Mutating a minibinder against Csm2

The target is the bacterial CRISPR system Cms protein Csm2.

Target sequence: MNERNFPQKRKSSVNPEEGWRSEVEKFLGKDFVQRVLNFHDLEIEEFKDFNNKIQKFVEDIANNITTSSLRKIYDLIKNSEDASDLVFKLPYMVYMVGKEKDAKREALGKLYIALKDPIENIKDERQVRNIKKFAEALVAYQKLYGGKEER

Starting minibinder: QEKEEEEAKEALARFFQFLDEIYEENGFDPKDVEFQREQVANLPAKDPKKFRKLQIELMKLFLEDSDDDDSEELAAYLAELEEEEEEEEQ

Backbone model:
Amino acid sequence: MNERNFPQKRKSSVNPEEGWRSEVEKFLGKDFVQRVLNFHDLEIEEFKDFNNKIQKFVEDIANNITTSSLRKIYDLIKNSEDASDLVFKLPYMVYMVGKEKDAKREALGKLYIALKDPIENIKDERQVRNIKKFAEALVAYQKLYGGKEER
Amino acid sequence: QEKEEEEAKEALARFFQFLDEIYEENGFDPKDVEFQREQVANLPAKDPKKFRKLQIELMKLFLEDSDDDDSEELAAYLAELEEEEEEEEQ
Repeated sequence: MNERNFPQKRKSSVNPEEGWRSEVEKFLGKDFVQRVLNFHDLEIEEFKDFNNKIQKFVEDIANNITTSSLRKIYDLIKNSEDASDLVFKLPYMVYMVGKEKDAKREALGKLYIALKDPIENIKDERQVRNIKKFAEALVAYQKLYGGKEER
Repeated sequence: QEKEEEEAKEALARFFQFLDEIYEENGFDPKDVEFQREQVANLPAKDPKKFRKLQIELMKLFLEDSDDDDSEELAAYLAELEEEEEEEEQ
């Protein structure tokens, strides 16, 4: 396996993750990693506040992420059992982002960062479950705002 | 910590070399793969069956979204991993 021949969609700017992370933090807060990892353990007031932020984050990206792409990412996360499973799915998310361009690439890139940063900081099974609940919330709010292929 | 550990390190290195190529071809910094290596560095030695299962699942995902005719190397790698999985079921 010395040679790879994968589809190449287009060149992209070097290391766009800092820009995407800045946008994720603008919507979800600078402490979003810990809020995702503790999602269903947040006190009720903080939980309501964070859900409002998730809702606005999804509203920002919903028109540029297809229902099928988000469900595919959700299925990967739902079917993962532990941190190793989740980390192994990150390269596929990179592949999905790399295949897109312009607004779709930016939306998927922000979604990737919103998942990648918590996934890389998992310490126990409780946090795995919380990431799954976060992914559930992303799908639920996307249905509310609709992607291009929905409604 | 024996020959199996060395083979597991080689399998992990081969896998992440493959991922470096995916990252570069899609405009990502290969250093992102280095962090993921650290997250799973012990898995091939501790649980080689789980490592192979995860590789197979990932290769299937890539193959689903690739041009089928141009994905010959992906299919060959997947077939190799699946063959090794079958041999472990004595």

Every structure and every effect on binding below comes from computation, not experiment.

Variant 1. Predicted binding strength for Q39P seems level with the starting design, our first incumbent. Q39, in the binder's second helix, rests against target V87, and proline does the same. The binder shifts, gaining a hydrogen bond from its N26 to target K99 while its F28 leaves target W20 and Y112. These changes may offset one another, and the mutation is not kept.

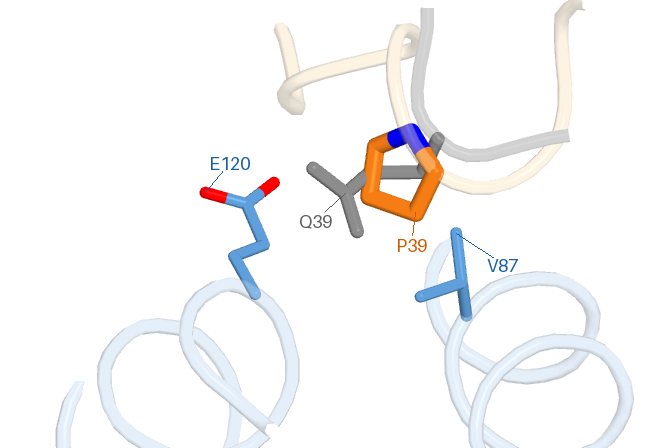
Q39P beside target V87 and E120, with the old side chain in gray, the new one in orange and target residues in blue. The close-ups each come from a single predicted structure, whose polar contacts are dashed; the text counts only contacts that most of the models share.

Variant 2. Against the incumbent, N26D+Y77D loses heavily on predicted affinity. N26 in helix 1 lies against target G98, while Y77 in helix 4 has no stable contact with the target. The mutant cannot be placed reliably, so there are no new contacts to interpret. Aspartate adds negative charge and is a poor helix former, and either mutation could be responsible.

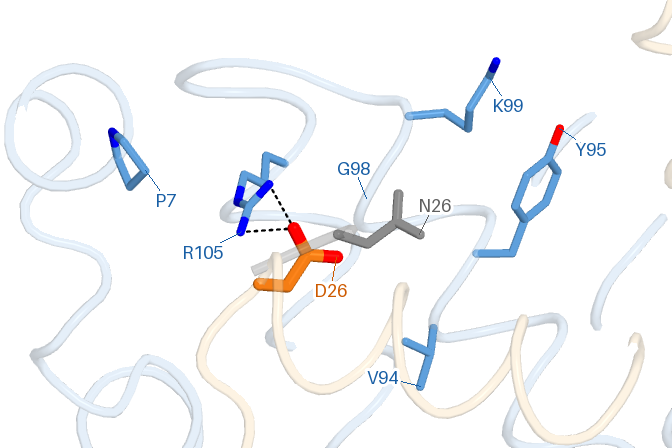
N26D with the surrounding target residues, including G98, K99 and R105.

Variant 3. Once F15I is in the sequence, affinity is expected to be about the same. F15 in helix 1 leans on target F88, a contact the smaller isoleucine does not maintain. The binder moves and picks up hydrogen bonds to target E17 and the backbone of V87, which may compensate. The incumbent stays.

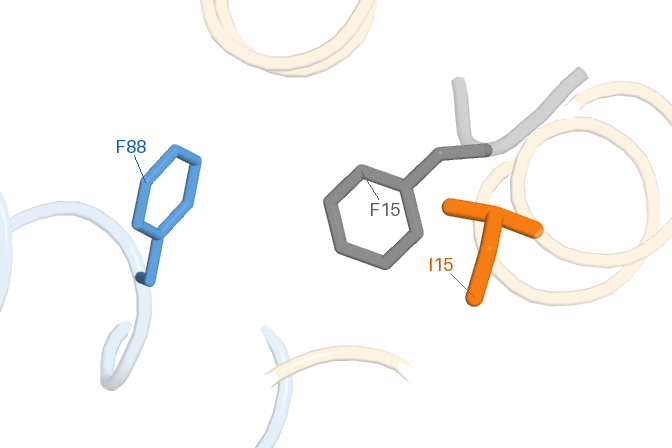
F15I next to target F88.

Variant 4. The F51L mutant is predicted to bind much as the incumbent does. F51 meets target F88 from helix 3, and leucine gives up that contact. Salt bridges to target D85 and K72 also disappear at little apparent cost. Several binder side chains surround F88, which may make this one ring dispensable, but the mutation is not carried forward.

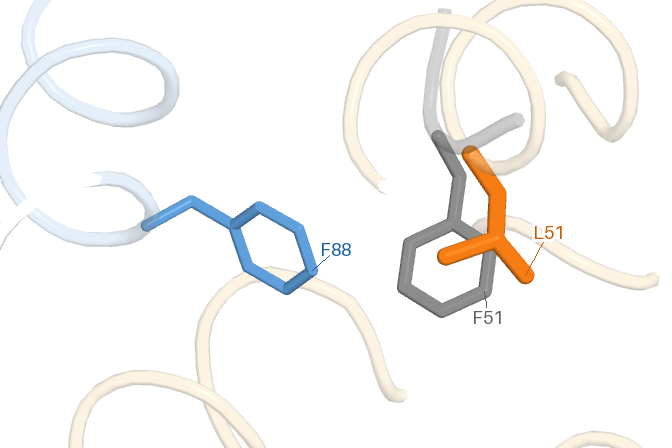
F51L next to target F88.

Variant 5. Modelled binding strength for F18Y+E21H is lower than for the incumbent. In helix 1, F18 touches target F6 and E21 forms a salt bridge with target R4. Neither replacement holds a steady contact. Losing an aromatic contact and a charge pair on the target's N-terminal loop could explain the drop, though this variant cannot separate the two.

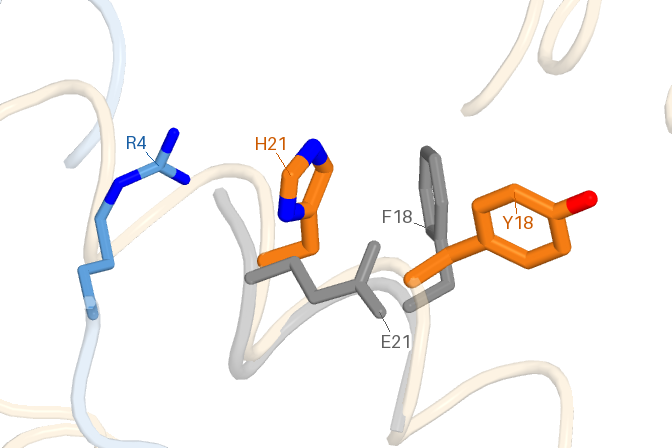
F18Y+E21H near target R4, with the old binder overlaid on the new pose.

Variant 6. Against the incumbent, E21Q+D29N ties on computed affinity and is set aside. Neutral glutamine loses the salt bridge to target R4, while binder loop position 29 only grazes target N15 before and after. The bridge therefore looks optional, hinting that the previous loss owes more to F18Y or to histidine itself.

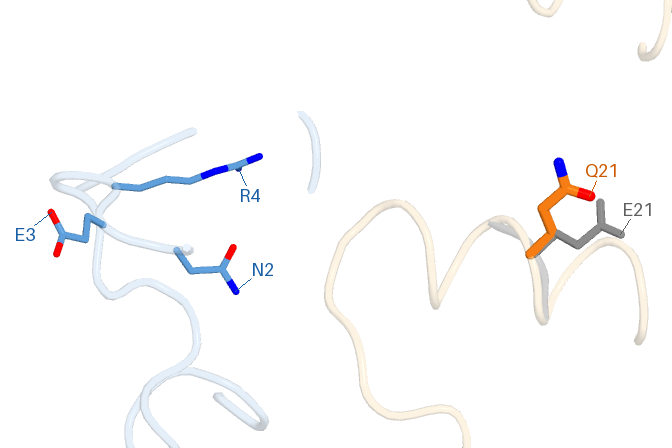
E21Q with target N2, E3 and R4.

Variant 7. With F51M+S66R in the sequence, predicted affinity falls. Methionine preserves the contact with target F88. S66, in a binder loop, just brushes target Y95, and arginine finds no lasting partner, while neighboring binder D65 loses its salt bridge to target K72. Since position 51 tolerates leucine, the added positive charge is a reasonable suspect, but it is not tested alone.

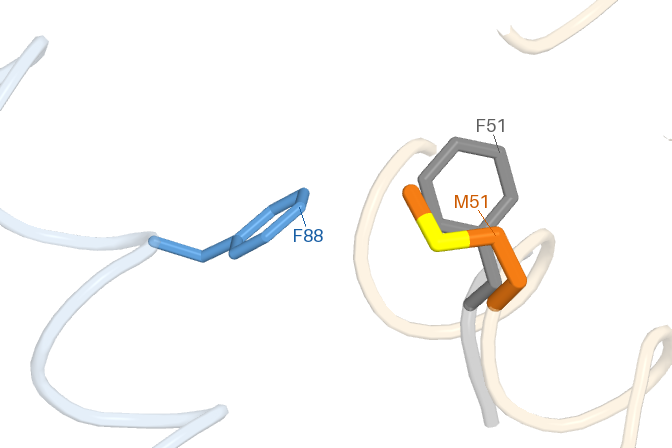
F51M beside target F88.

Variant 8. The Q36R+D65E mutant is expected to bind about as avidly as the incumbent. In helix 2, position 36 leaves target V87 and P91 to hydrogen-bond with E120. In helix 3, the longer E65 keeps aspartate's links to target K72, Y92 and Y95 and also reaches M96. The binder shifts and sheds other contacts, including one with target Y112, so the changes may cancel. Neither mutation is kept.

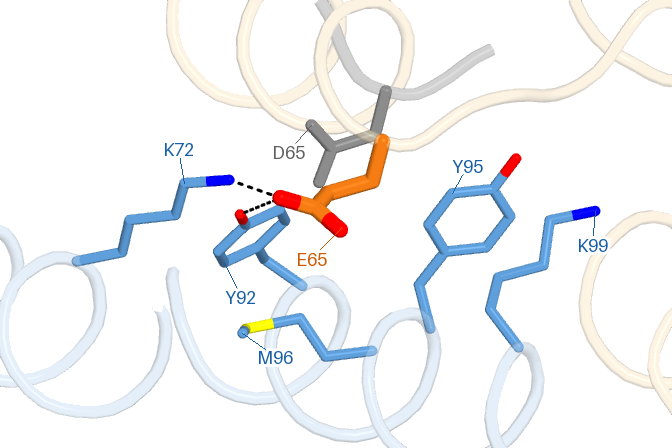
D65E among target K72, Y92, Y95, M96 and K99.

Variant 9. Computed binding strength for L43S seems level with the incumbent, which stays in place. L43 in helix 2 only skims target S84 and F88, and serine retains just the faint touch on S84. The leucine probably contributes too little to the interface for a small polar replacement to matter.

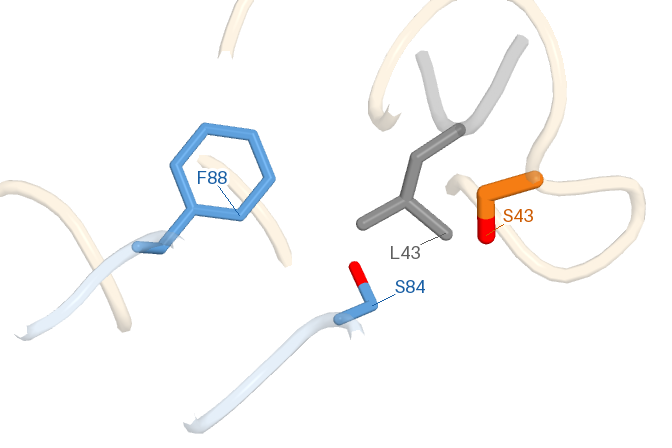
L43S near target S84 and F88.

Variant 10. Against the incumbent, F62Y+A76N loses on predicted affinity. F62 in helix 3 nestles among target P91, Y92 and Y95. Tyrosine hydrogen-bonds to the backbone of P91 and Y92, but no longer packs against the proline, and the binder shifts. A hydroxyl may suit this largely nonpolar site poorly despite the new bonds. Position 76 has no steady target contact either way, though asparagine could weaken helix 4.

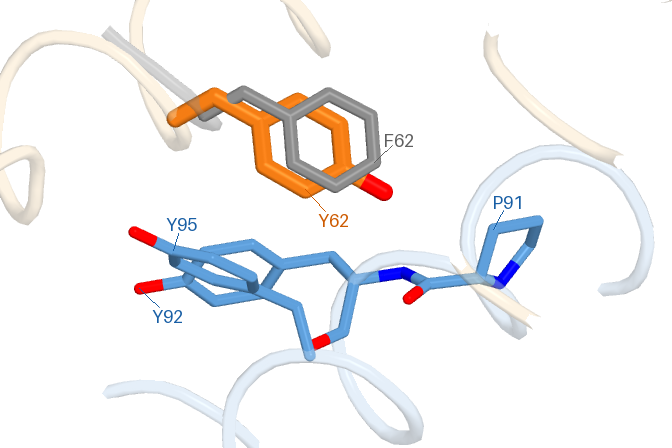
F62Y with target P91, Y92 and Y95.

Variant 11. Once K50I+F51I is in the sequence, modelled affinity is far lower. K50 in helix 3 forms salt bridges with target D82 and D85, and F51 touches target F88. Neither isoleucine keeps hold of the target, and the pose changes. F51L loses the same F88 contact harmlessly, so the missing lysine is the likelier cause, although adjacent beta-branched residues may also strain the helix.

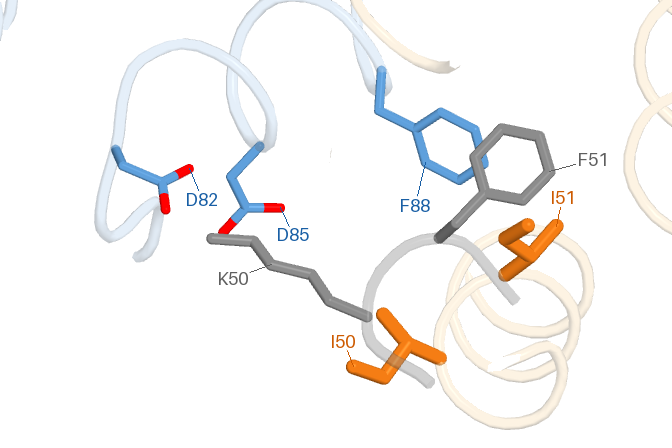
K50I+F51I with target D82, D85 and F88.

Variant 12. The F15Y+L74E mutant is predicted to bind about as well as the incumbent. Tyrosine only brushes target F88 and P91, where phenylalanine sits against F88, and position 74 in helix 4 has no steady contact before or after. The binder resettles, bringing its I22 onto target V94 and its Q39 onto F88, perhaps making up the difference. The starting design remains the incumbent.

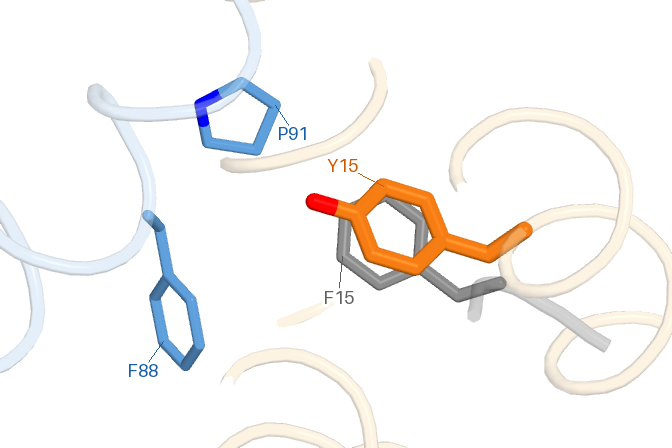
F15Y beside target F88 and P91.

Variant 13. Predicted binding strength for I22L+L61A is higher than for the incumbent. I22 in helix 1 hardly reaches target Y95, whereas leucine, which branches farther from the backbone, settles against P91, V94 and Y95. In helix 3, A61 keeps leucine's contact with target Y92 but releases target L76, which binder E57 picks up. Fuller coverage of the nonpolar patch plausibly helps, though neither mutation is isolated. Both are carried forward.

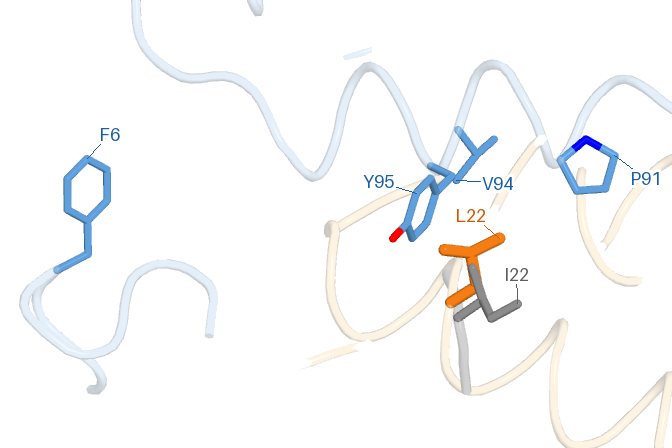
I22L with target F6, P91, V94 and Y95.

Variant 14. Against the new incumbent, L74F wins on computed affinity. In this design, L74 in helix 4 makes a glancing contact with target Y95, and phenylalanine lies properly against it. No other contact changes, so the larger aromatic surface meeting the tyrosine is the likely reason. L74F joins the incumbent.

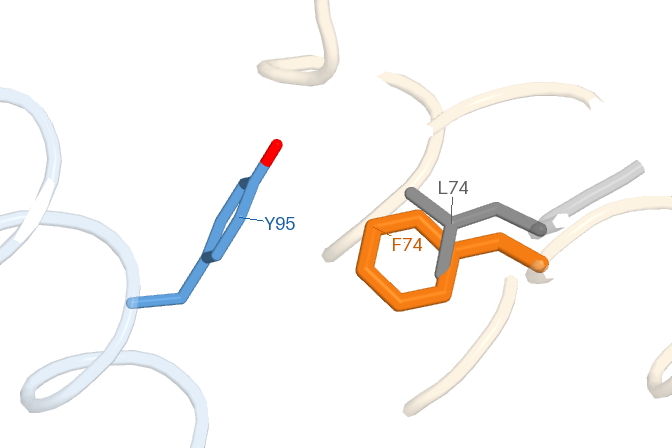
L74F beside target Y95.

Variant 15. Once F35R+Q36F is in the sequence, predicted affinity rises. In helix 2, F35 lies against target V87 and E120, and arginine instead forms a salt bridge with E120, albeit near the like charge of target K116. Q36 touches only target V87 in the incumbent, while phenylalanine spans V87, F88 and P91. Binder Q39 gains a hydrogen bond to the E120 backbone, and binder E57 loses its bridge to target K89. Each new side chain seems better matched to its surroundings, but the credit belongs to the pair, and both are kept.

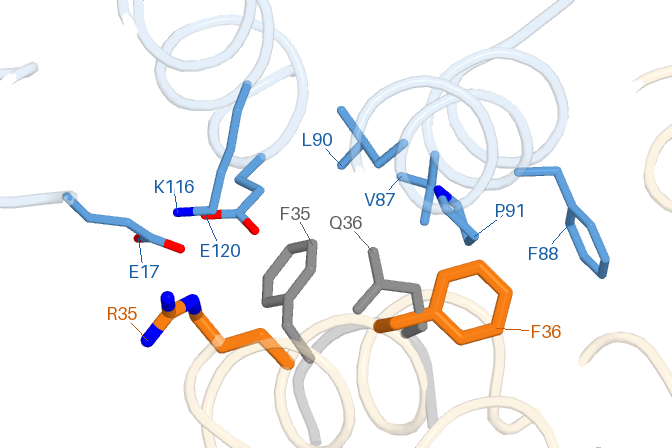
F35R+Q36F with nearby target residues, including V87, F88, P91, K116 and E120.

The best design overall is I22L+F35R+Q36F+L61A+L74F, which has a confidently modelled interface and is predicted to bind far more strongly than the starting design.

Final sequence: QEKEEEEAKEALARFFQFLDELYEENGFDPKDVERFREQVANLPAKDPKKFRKLQIELMKAFLEDSDDDDSEEFAAYLAELEEEEEEEEQ

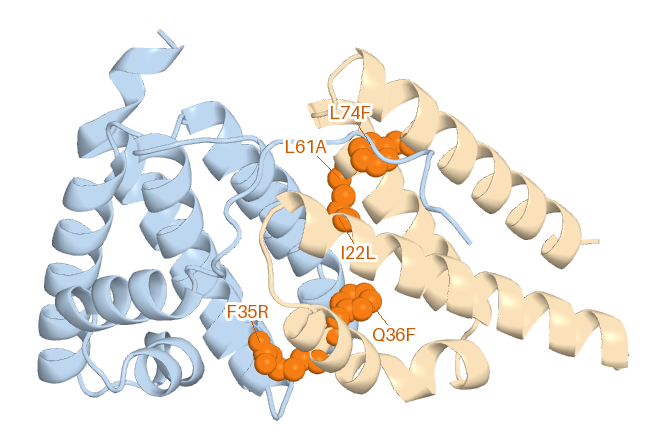
The whole final complex, with the target in pale blue, the binder in pale orange and side chains that differ from the start as orange spheres.

The predictions favor a binder that covers the target's helical stretch of V87, F88, P91, Y92, V94 and Y95 with nonpolar side chains. Binder L19, Y23, F28, V40, L54, L58 and F62 supply that surface from the start. An aromatic ring at binder position 74, against target Y95, is the one improvement shown in isolation. Leucine at 22 is favored together with alanine at 61, and phenylalanine at 36 together with arginine at 35.

Around that patch, the predictions favor complementary charges: binder K50 facing target D82 and D85, binder R35 facing target E120, and an acidic residue at binder position 65 facing target K72. Binder positions 15, 39, 43 and 51 each tolerate a single substitution, and the salt bridge to target R4 appears expendable.

The changes to avoid are a hydroxyl on binder F62, removal of the K50 charge, aspartate at 26 or 77, arginine at 66, and F18Y+E21H. Each warning comes from a double mutant, so blame on any one residue remains an inference.